The target is a DUF3168 domain-containing protein.

Target sequence: MTSLSVGKIIRSMMMADASIKTKATKVFPVVTDKANLPYIAYRRAGIEPKPFKGGNADTVTVEVLVFTADYESGVELAEDVRRVLDCQQGEIDGLTMRSCTLADGEEAYQDDAYVQKLVFTIKA

Starting minibinder sequence: MTLREILIRTIRISYGVSYEEASRMLSRAKLEADGAIVLYDEDGREYSSFYQIGEGIEENLEEAINN

The predicted pose of the binder on its target:
Amino acid sequence: MTSLSVGKIIRSMMMADASIKTKATKVFPVVTDKANLPYIAYRRAGIEPKPFKGGNADTVTVEVLVFTADYESGVELAEDVRRVLDCQQGEIDGLTMRSCTLADGEEAYQDDAYVQKLVFTIKA
Amino acid sequence: MTLREILIRTIRISYGVSYEEASRMLSRAKLEADGAIVLYDEDGREYSSFYQIGEGIEENLEEAINN
Repeated sequence: MTSLSVGKIIRSMMMADASIKTKATKVFPVVTDKANLPYIAYRRAGIEPKPFKGGNADTVTVEVLVFTADYESGVELAEDVRRVLDCQQGEIDGLTMRSCTLADGEEAYQDDAYVQKLVFTIKA
Repeated sequence: MTLREILIRTIRISYGVSYEEASRMLSRAKLEADGAIVLYDEDGREYSSFYQIGEGIEENLEEAINN
């Protein structure tokens, strides 16, 4: 497992938090997905490999998007995400995230959703 | 709003693409066992992945991606 799989660590850290879990995973099954908010999505936006160094040298950029029905709840859930991930370490299945640092933040509004975008720089 | 439409919104914002392009990207996507939604180009090559949080969402992602 390489730094390309850092999304597993991030998912595990967010899903372990009671506040995030309550806010984001209360979404009911198929019927409630029609209502659809709040939720969190994230992706690996980039990777800068360090092939000269040992296995925990890659720099991974991850974008976390927080979608909510109103602005204030979006800020609150984004603050939860920051609390859980910013300046933190994690490990899963032999992959170590040595650091995770908030590098940027952006706001958007689209399709009746307020969006908080948090960009993390990860050393893994 | 359907889960498919939600995923298209996520892709539009994450990748900066149109609705139509996001729909095409989603139609080629596959759901991995760990919850990752993996994006493939027309040649079947993986080029990106993203996650969406939610336990009940995984059961509906397969249908949403394939419709």

All structures and changes in binding described here are a computational model's predictions, not measurements.

Design 1 makes the binder mutations p.Thr10Ile and p.Ile53Leu. Thr10, in helix 1, hydrogen-bonds to target Tyr39. Ile53, in strand 3, rests against target Met14, Met15, Ile40 and Tyr42 and pairs its backbone with Ile40. Predicted affinity is lower than for the starting sequence, which remains the reference. The model cannot place this binder reliably. Losing the threonine hydroxyl or changing the branching at position 53 could each be responsible.

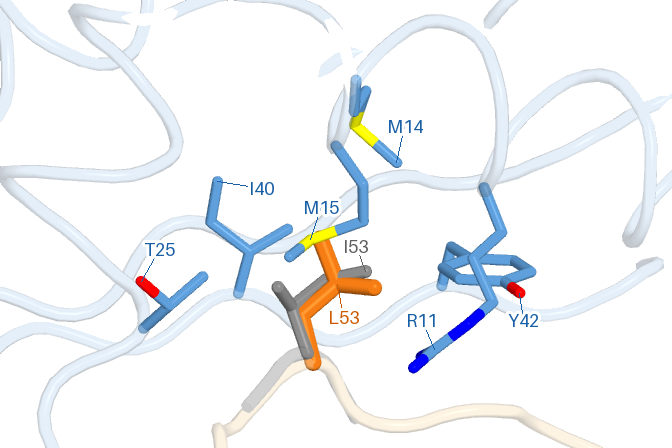
Mutation p.Ile53Leu near target Met14, Met15, Ile40 and Tyr42, with the old side chain gray, the new one orange and target residues blue. Only one of the repeated predictions is pictured each time, with dashes for its possible hydrogen bonds; only those that persist from model to model count as bonds in the text.

Design 2 carries p.Phe50Ile in strand 3, where the phenylalanine ring lies against target Arg43. Predicted affinity is about the same, and the reference stays. Ile50 only grazes target Ala41, Tyr42 and Arg43, while binder Ser48 gains a hydrogen bond to the backbone of target Arg44, which may offset the reduced packing.

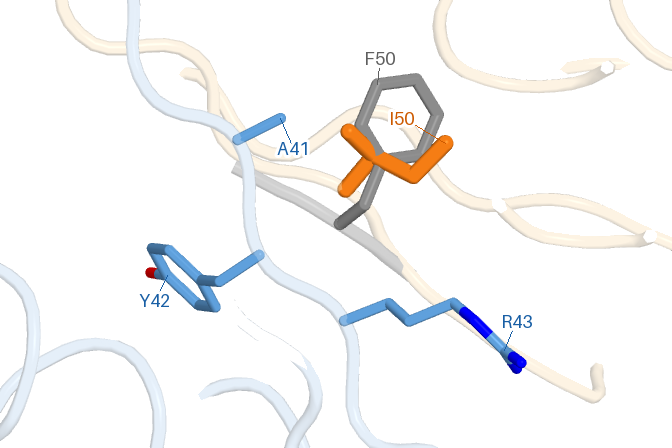
Mutation p.Phe50Ile beside target Ala41, Tyr42 and Arg43.

In design 3, p.Ser49Glu replaces a strand 3 serine that just brushes target Arg43 and Arg44. By the model, binding is about as likely as before, so the mutation is not kept. Glu49 stays just as peripheral and forms no salt bridge, which probably explains why its charge adds little. Binder Ile57 gains contact with target Tyr39, and binder Asp34 leaves target Lys8.

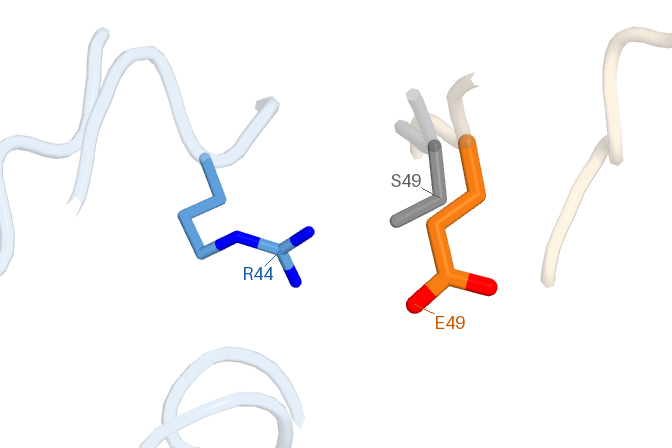
Mutation p.Ser49Glu beside target Arg44.

Design 4 combines p.Thr10Trp and p.Ser14Trp in helix 1. Thr10 hydrogen-bonds to target Tyr39, and the Ser14 backbone to target Arg43. The model finds this design less likely to bind than the reference. It yields no dependable arrangement of the complex. The bulky indole rings may crowd this face of the helix, though neither can be blamed alone.

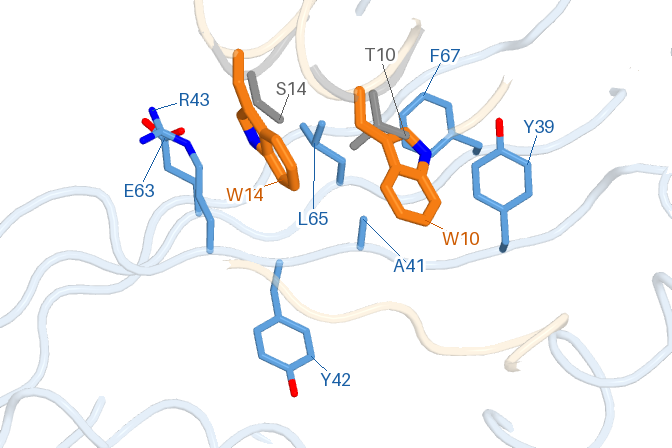
Mutations p.Thr10Trp and p.Ser14Trp with target Tyr39, Arg43, Leu65 and Phe67.

Design 5 pairs p.Thr10Trp with p.Ser49Asp, changing the threonine bonded to target Tyr39 and the serine at the fringe of target Arg43 and Arg44. Predicted affinity falls below that of the reference, and the binder's placement is uncertain. Since position 49 tolerates the similarly acidic glutamate, tryptophan at position 10 is the likelier cause.

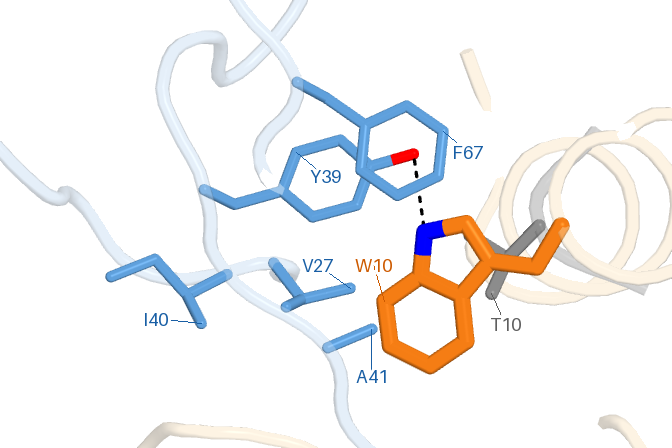
Mutation p.Thr10Trp among target Val27, Tyr39, Ile40, Ala41 and Phe67.

Design 6 tests p.Ser49Ala, removing the hydroxyl from the serine that skims target Arg43 and Arg44. Predicted affinity is essentially unchanged, and the reference stands. Ala49 makes the same faint contacts, while the backbone of binder Ile6 loses its hydrogen bond to target Tyr39. With serine, glutamate and alanine faring alike, this side chain seems to contribute little.

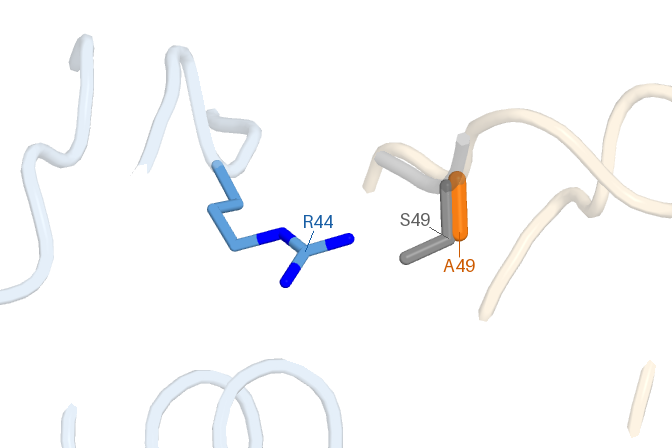
Mutation p.Ser49Ala next to target Arg44.

Design 7 introduces p.Gln52Ile in strand 3, where the glutamine sits against target Tyr39 and Ala41. Predicted affinity is much higher, and this design becomes the reference. Ile52 packs against target Tyr39, as binder Ile57 now does too. Binder Glu55 pairs its backbone with target Ala24, and binder Ser14 adds a hydrogen bond to target Arg43. Contacts with target Gly7 and Lys8 disappear, as does the bond from the binder Ile6 backbone to target Tyr39. A nonpolar, beta-branched residue plausibly suits both the strand and the aromatic surface facing it.

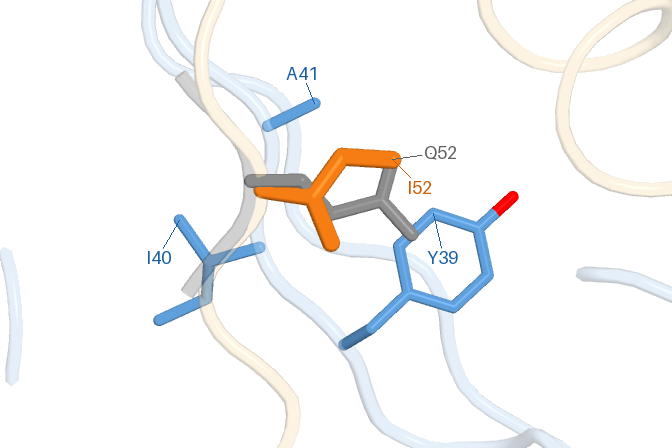
Mutation p.Gln52Ile with target Tyr39, Ile40 and Ala41.

Design 8 adds p.Ser14Phe and p.Asp34Gln. Ser14 hydrogen-bonds to target Arg43 through both backbone and side chain, while Asp34, in a loop, hardly reaches target Lys8. By the model, this design is more likely to bind, and both mutations enter the reference. Phe14 keeps the backbone bond and spreads over target Ala41, Tyr42, Arg43, Glu63 and Leu65, whereas Gln34 has no lasting contact. Binder Arg12 gains target Gln110, and binder Ile53 trades target Met14 for Arg11. Burial of the new ring is the likely benefit, although this design does not separate the mutations.

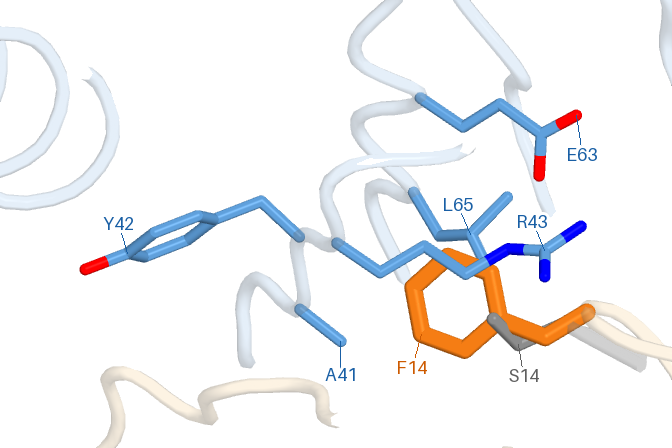
Mutation p.Ser14Phe among target Ala41, Tyr42, Arg43, Glu63 and Leu65.

Design 9 carries p.Thr10Tyr and p.Ile52Phe. In the reference, Thr10 hydrogen-bonds to target Tyr39 and touches target Phe67, and Ile52 leans on the same tyrosine. Predicted affinity is far lower, with no trustworthy bound structure. The larger rings may compete for limited room around target Tyr39, but their individual effects are unknown.

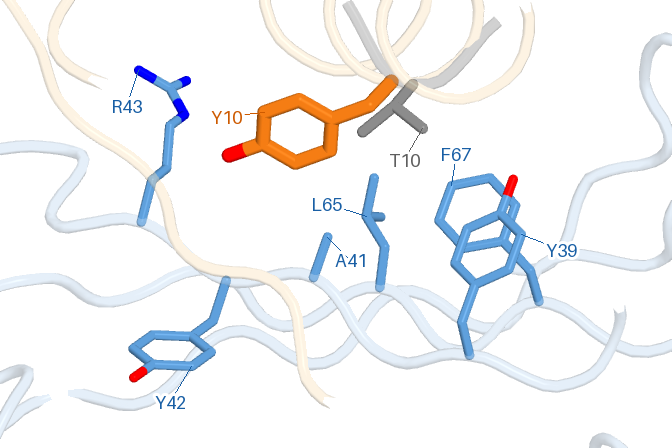
Mutation p.Thr10Tyr near target Tyr39, Ala41, Leu65 and Phe67.

In design 10, p.Phe50His exchanges the ring that lies along target Arg43. The model rates binding as much less likely than for the reference. His50 still meets that arginine. Binder Ile52 loses target Tyr39, while binder Ser48 bonds to the backbone of target Arg44 and binder Ile53 regains target Met14. Given that isoleucine is tolerated in the starting sequence, position 50 may need nonpolar character more than a ring.

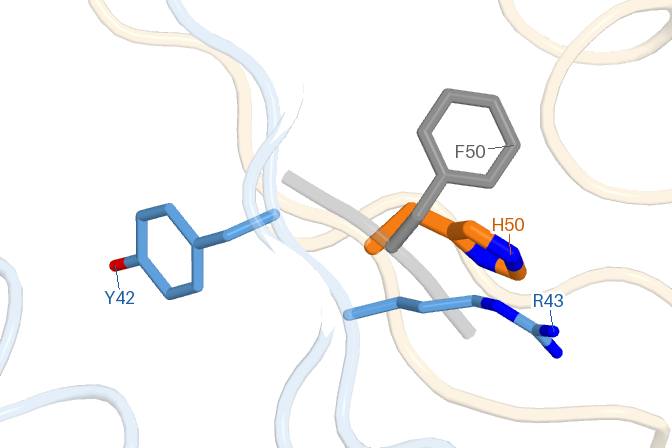
Mutation p.Phe50His beside target Tyr42 and Arg43.

Design 11 combines p.Phe14His and p.Ile53Val. Phe14 covers target Ala41, Tyr42, Arg43, Glu63 and Leu65, and the Ile53 side chain touches target Arg11, Met15 and Tyr42. Predicted affinity drops far below the reference. His14 covers the same patch and adds hydrogen bonds to target Arg43 and Glu63. Val53 keeps its backbone pairing and touches target Met15 and Ile40, but loses Arg11 and Tyr42. The new bonds may not repay the cost of burying a polar ring, and valine may underfill its site; either could dominate.

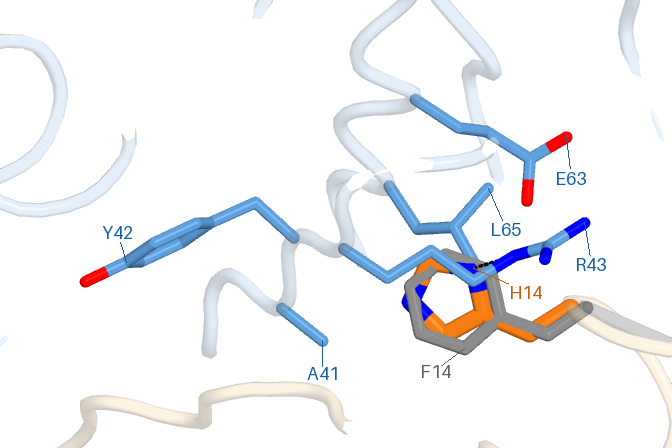
Mutation p.Phe14His with target Ala41, Tyr42, Arg43, Glu63 and Leu65.

Design 12 tests p.Ile6Met in helix 1, where the isoleucine contacts target Asn36 and Tyr39. There is no clear change in predicted affinity, so isoleucine stays. Met6 touches the same residues, amid some repacking elsewhere, suggesting that either medium-sized nonpolar side chain can cover this surface.

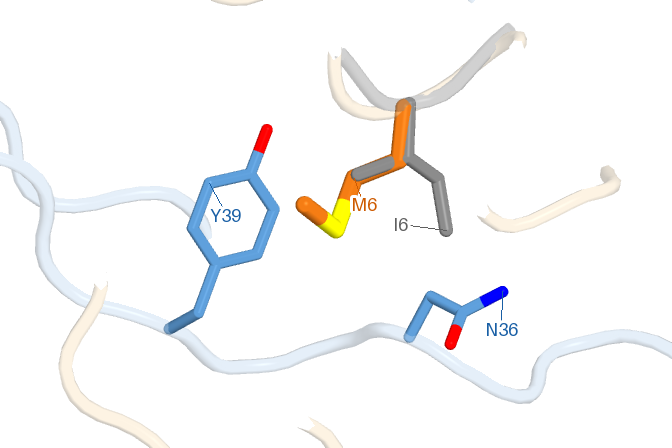
Mutation p.Ile6Met beside target Asn36 and Tyr39.

Design 13 makes p.Tyr15Glu and p.Gly54Val. Tyr15, in helix 1, lies against target Arg43, and the loop residue Gly54 lightly touches target Ala24 and Tyr39. This design is much less likely to bind than the reference, by the model. Glu15 forms a salt bridge with target Arg43 and Val54 meets target Tyr39, yet binder Ile57 loses that tyrosine and binder Phe14 loses target Glu63. The charge pair may be a poor substitute for aromatic packing, or valine may strain a loop that needs glycine's flexibility.

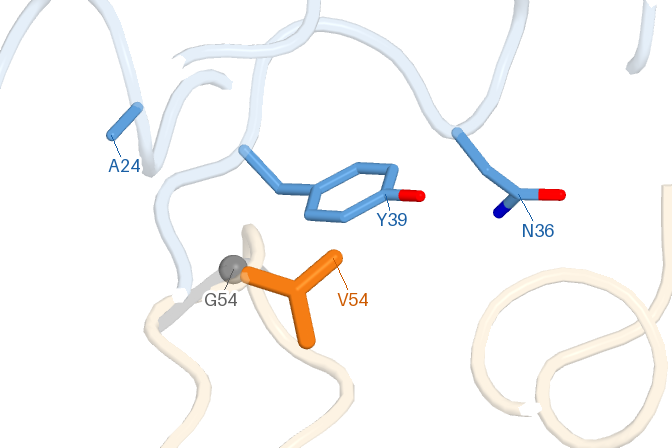
Mutation p.Gly54Val near target Ala24, Asn36 and Tyr39.

Design 14 joins p.Arg9Leu with p.Ile53Asn. Arg9, in helix 1, hydrogen-bonds to target Tyr39 and the Asp111 backbone, and lies against target Phe67, Asp111 and Ala113. Ile53 contacts target Arg11, Met15 and Tyr42. Against the reference, predicted affinity is much lower. Leu9 touches target Phe67, Gln110 and Asp111 without hydrogen bonds, and Asn53 retains only the backbone pairing with target Ile40. The salt bridge from binder Glu58 to target Arg11 also goes. Lost polar bonds at one site and lost nonpolar packing at the other could both contribute.

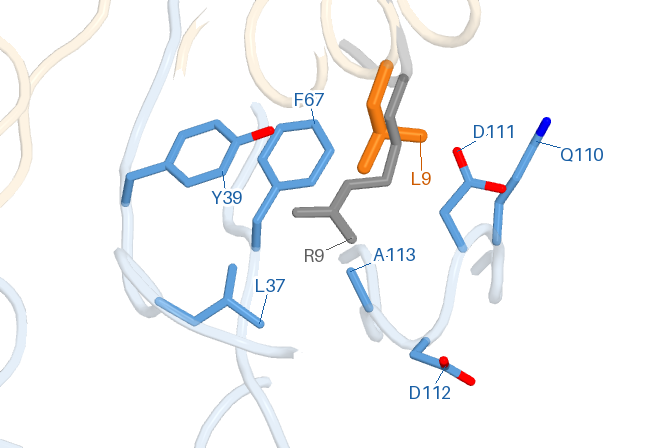
Mutation p.Arg9Leu among target Tyr39, Phe67, Gln110, Asp111 and Ala113.

In design 15, p.Arg12Pro replaces a helix 1 arginine that touches target Gln110 and forms a salt bridge with target Asp111. Binding is far less likely than for the reference, according to the model. Pro12 makes no stable contact, and binder Arg9 loses its hydrogen bond to target Tyr39, although binder Tyr19 now bonds to target Gln110 and Asp111. Besides removing the charge, proline lacks a backbone amide hydrogen and probably distorts the helix.

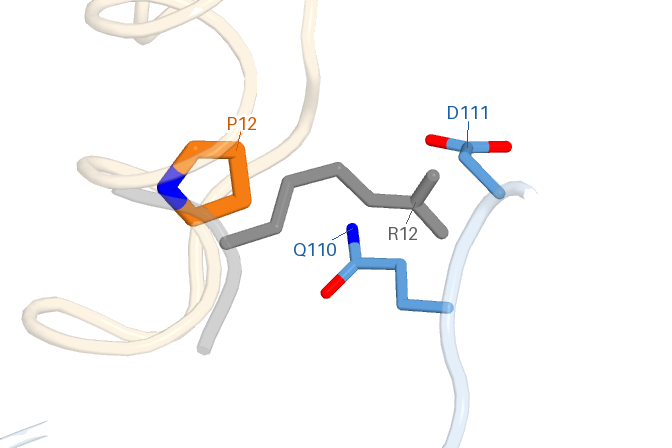
Mutation p.Arg12Pro beside target Gln110 and Asp111.

Design 16 carries p.Arg9His alone, changing the arginine that spans target Tyr39, Phe67, Asp111 and Ala113. Predicted affinity is sharply lower than the reference's. His9 touches and hydrogen-bonds to only target Asp111, and binder Thr10 loses target Phe67. Histidine, like leucine, appears to lack the combination of reach and hydrogen-bond donors that lets arginine bridge this site.

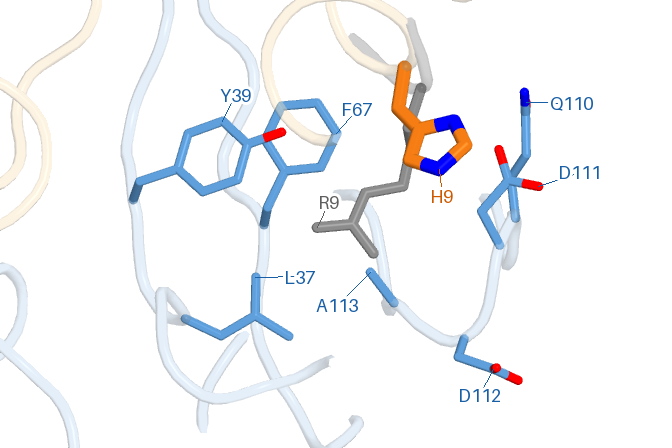
Mutation p.Arg9His with target Tyr39, Phe67, Asp111 and Ala113.

Design 17 introduces p.Tyr51Arg in strand 3, where the tyrosine rests on target Tyr42 and pairs with its backbone. Predicted affinity is higher, making this the new reference. Arg51 preserves both interactions, while binder Ile52 gains target Ala41 and binder Ile53 gains target Met14. Those gains also appear in design 12 without benefit, so the contacts do not explain the improvement.

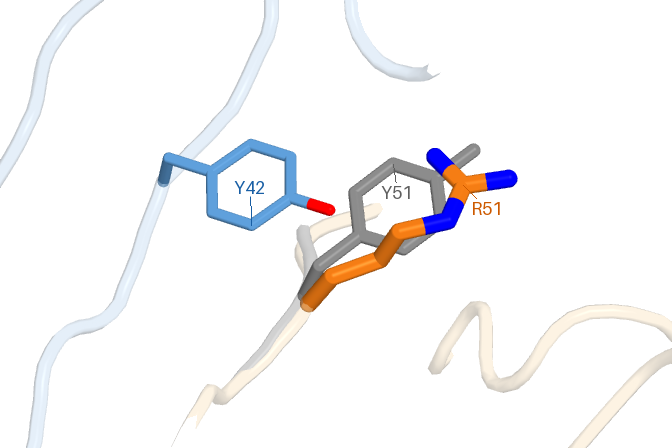
Mutation p.Tyr51Arg next to target Tyr42.

Design 18 tests p.Phe14Leu, replacing the ring that covers target Ala41, Tyr42, Arg43, Glu63 and Leu65. The model finds it less likely to bind than the reference. Leu14 keeps the backbone hydrogen bond but packs against only target Arg43 and Leu65. Nonpolar character alone seems insufficient here, and the broad, flat ring probably fills the site better.

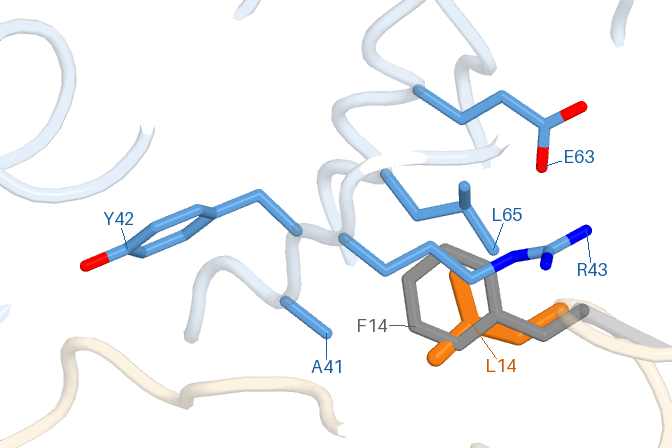
Mutation p.Phe14Leu among target Ala41, Tyr42, Arg43, Glu63 and Leu65.

The best design overall is design 17, which carries p.Ser14Phe, p.Asp34Gln, p.Tyr51Arg and p.Gln52Ile. Its predicted affinity is much higher than that of the starting sequence, and its interface is modelled with confidence.

Final minibinder sequence: MTLREILIRTIRIFYGVSYEEASRMLSRAKLEAQGAIVLYDEDGREYSSFRIIGEGIEENLEEAINN

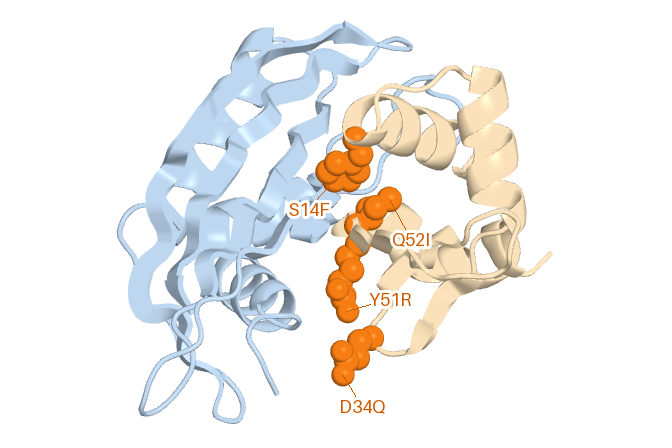
The whole final complex, with the target pale blue, the binder pale orange and side chains that differ from the start as orange spheres.

For this target, the predictions favor a binder whose strand 3 pairs its backbone with target Ile40 and Tyr42 and supports that pairing with nonpolar side chains. The clearest preference is isoleucine over glutamine at binder position 52, against target Tyr39. Position 50 accepts phenylalanine or isoleucine, position 51 does better with arginine than tyrosine, and position 49 appears permissive. Isoleucine seems to suit position 53, beside target Met14 and Met15, although its replacements all come with a second mutation.

Along binder helix 1, the predictions favor Arg9 bridging target Tyr39 and Asp111, Arg12 pairing with that aspartate, and Phe14 covering the patch around target Arg43 and Leu65. Binder position 6 takes isoleucine or methionine. They disfavor histidine at positions 9 and 50, proline at 12 and leucine at 14. On the weaker evidence of paired mutations, they also favor keeping the binder's small, hydrogen-bonding Thr10, its aromatic Tyr15 and its flexible Gly54, and avoiding polar side chains at positions 14 and 53.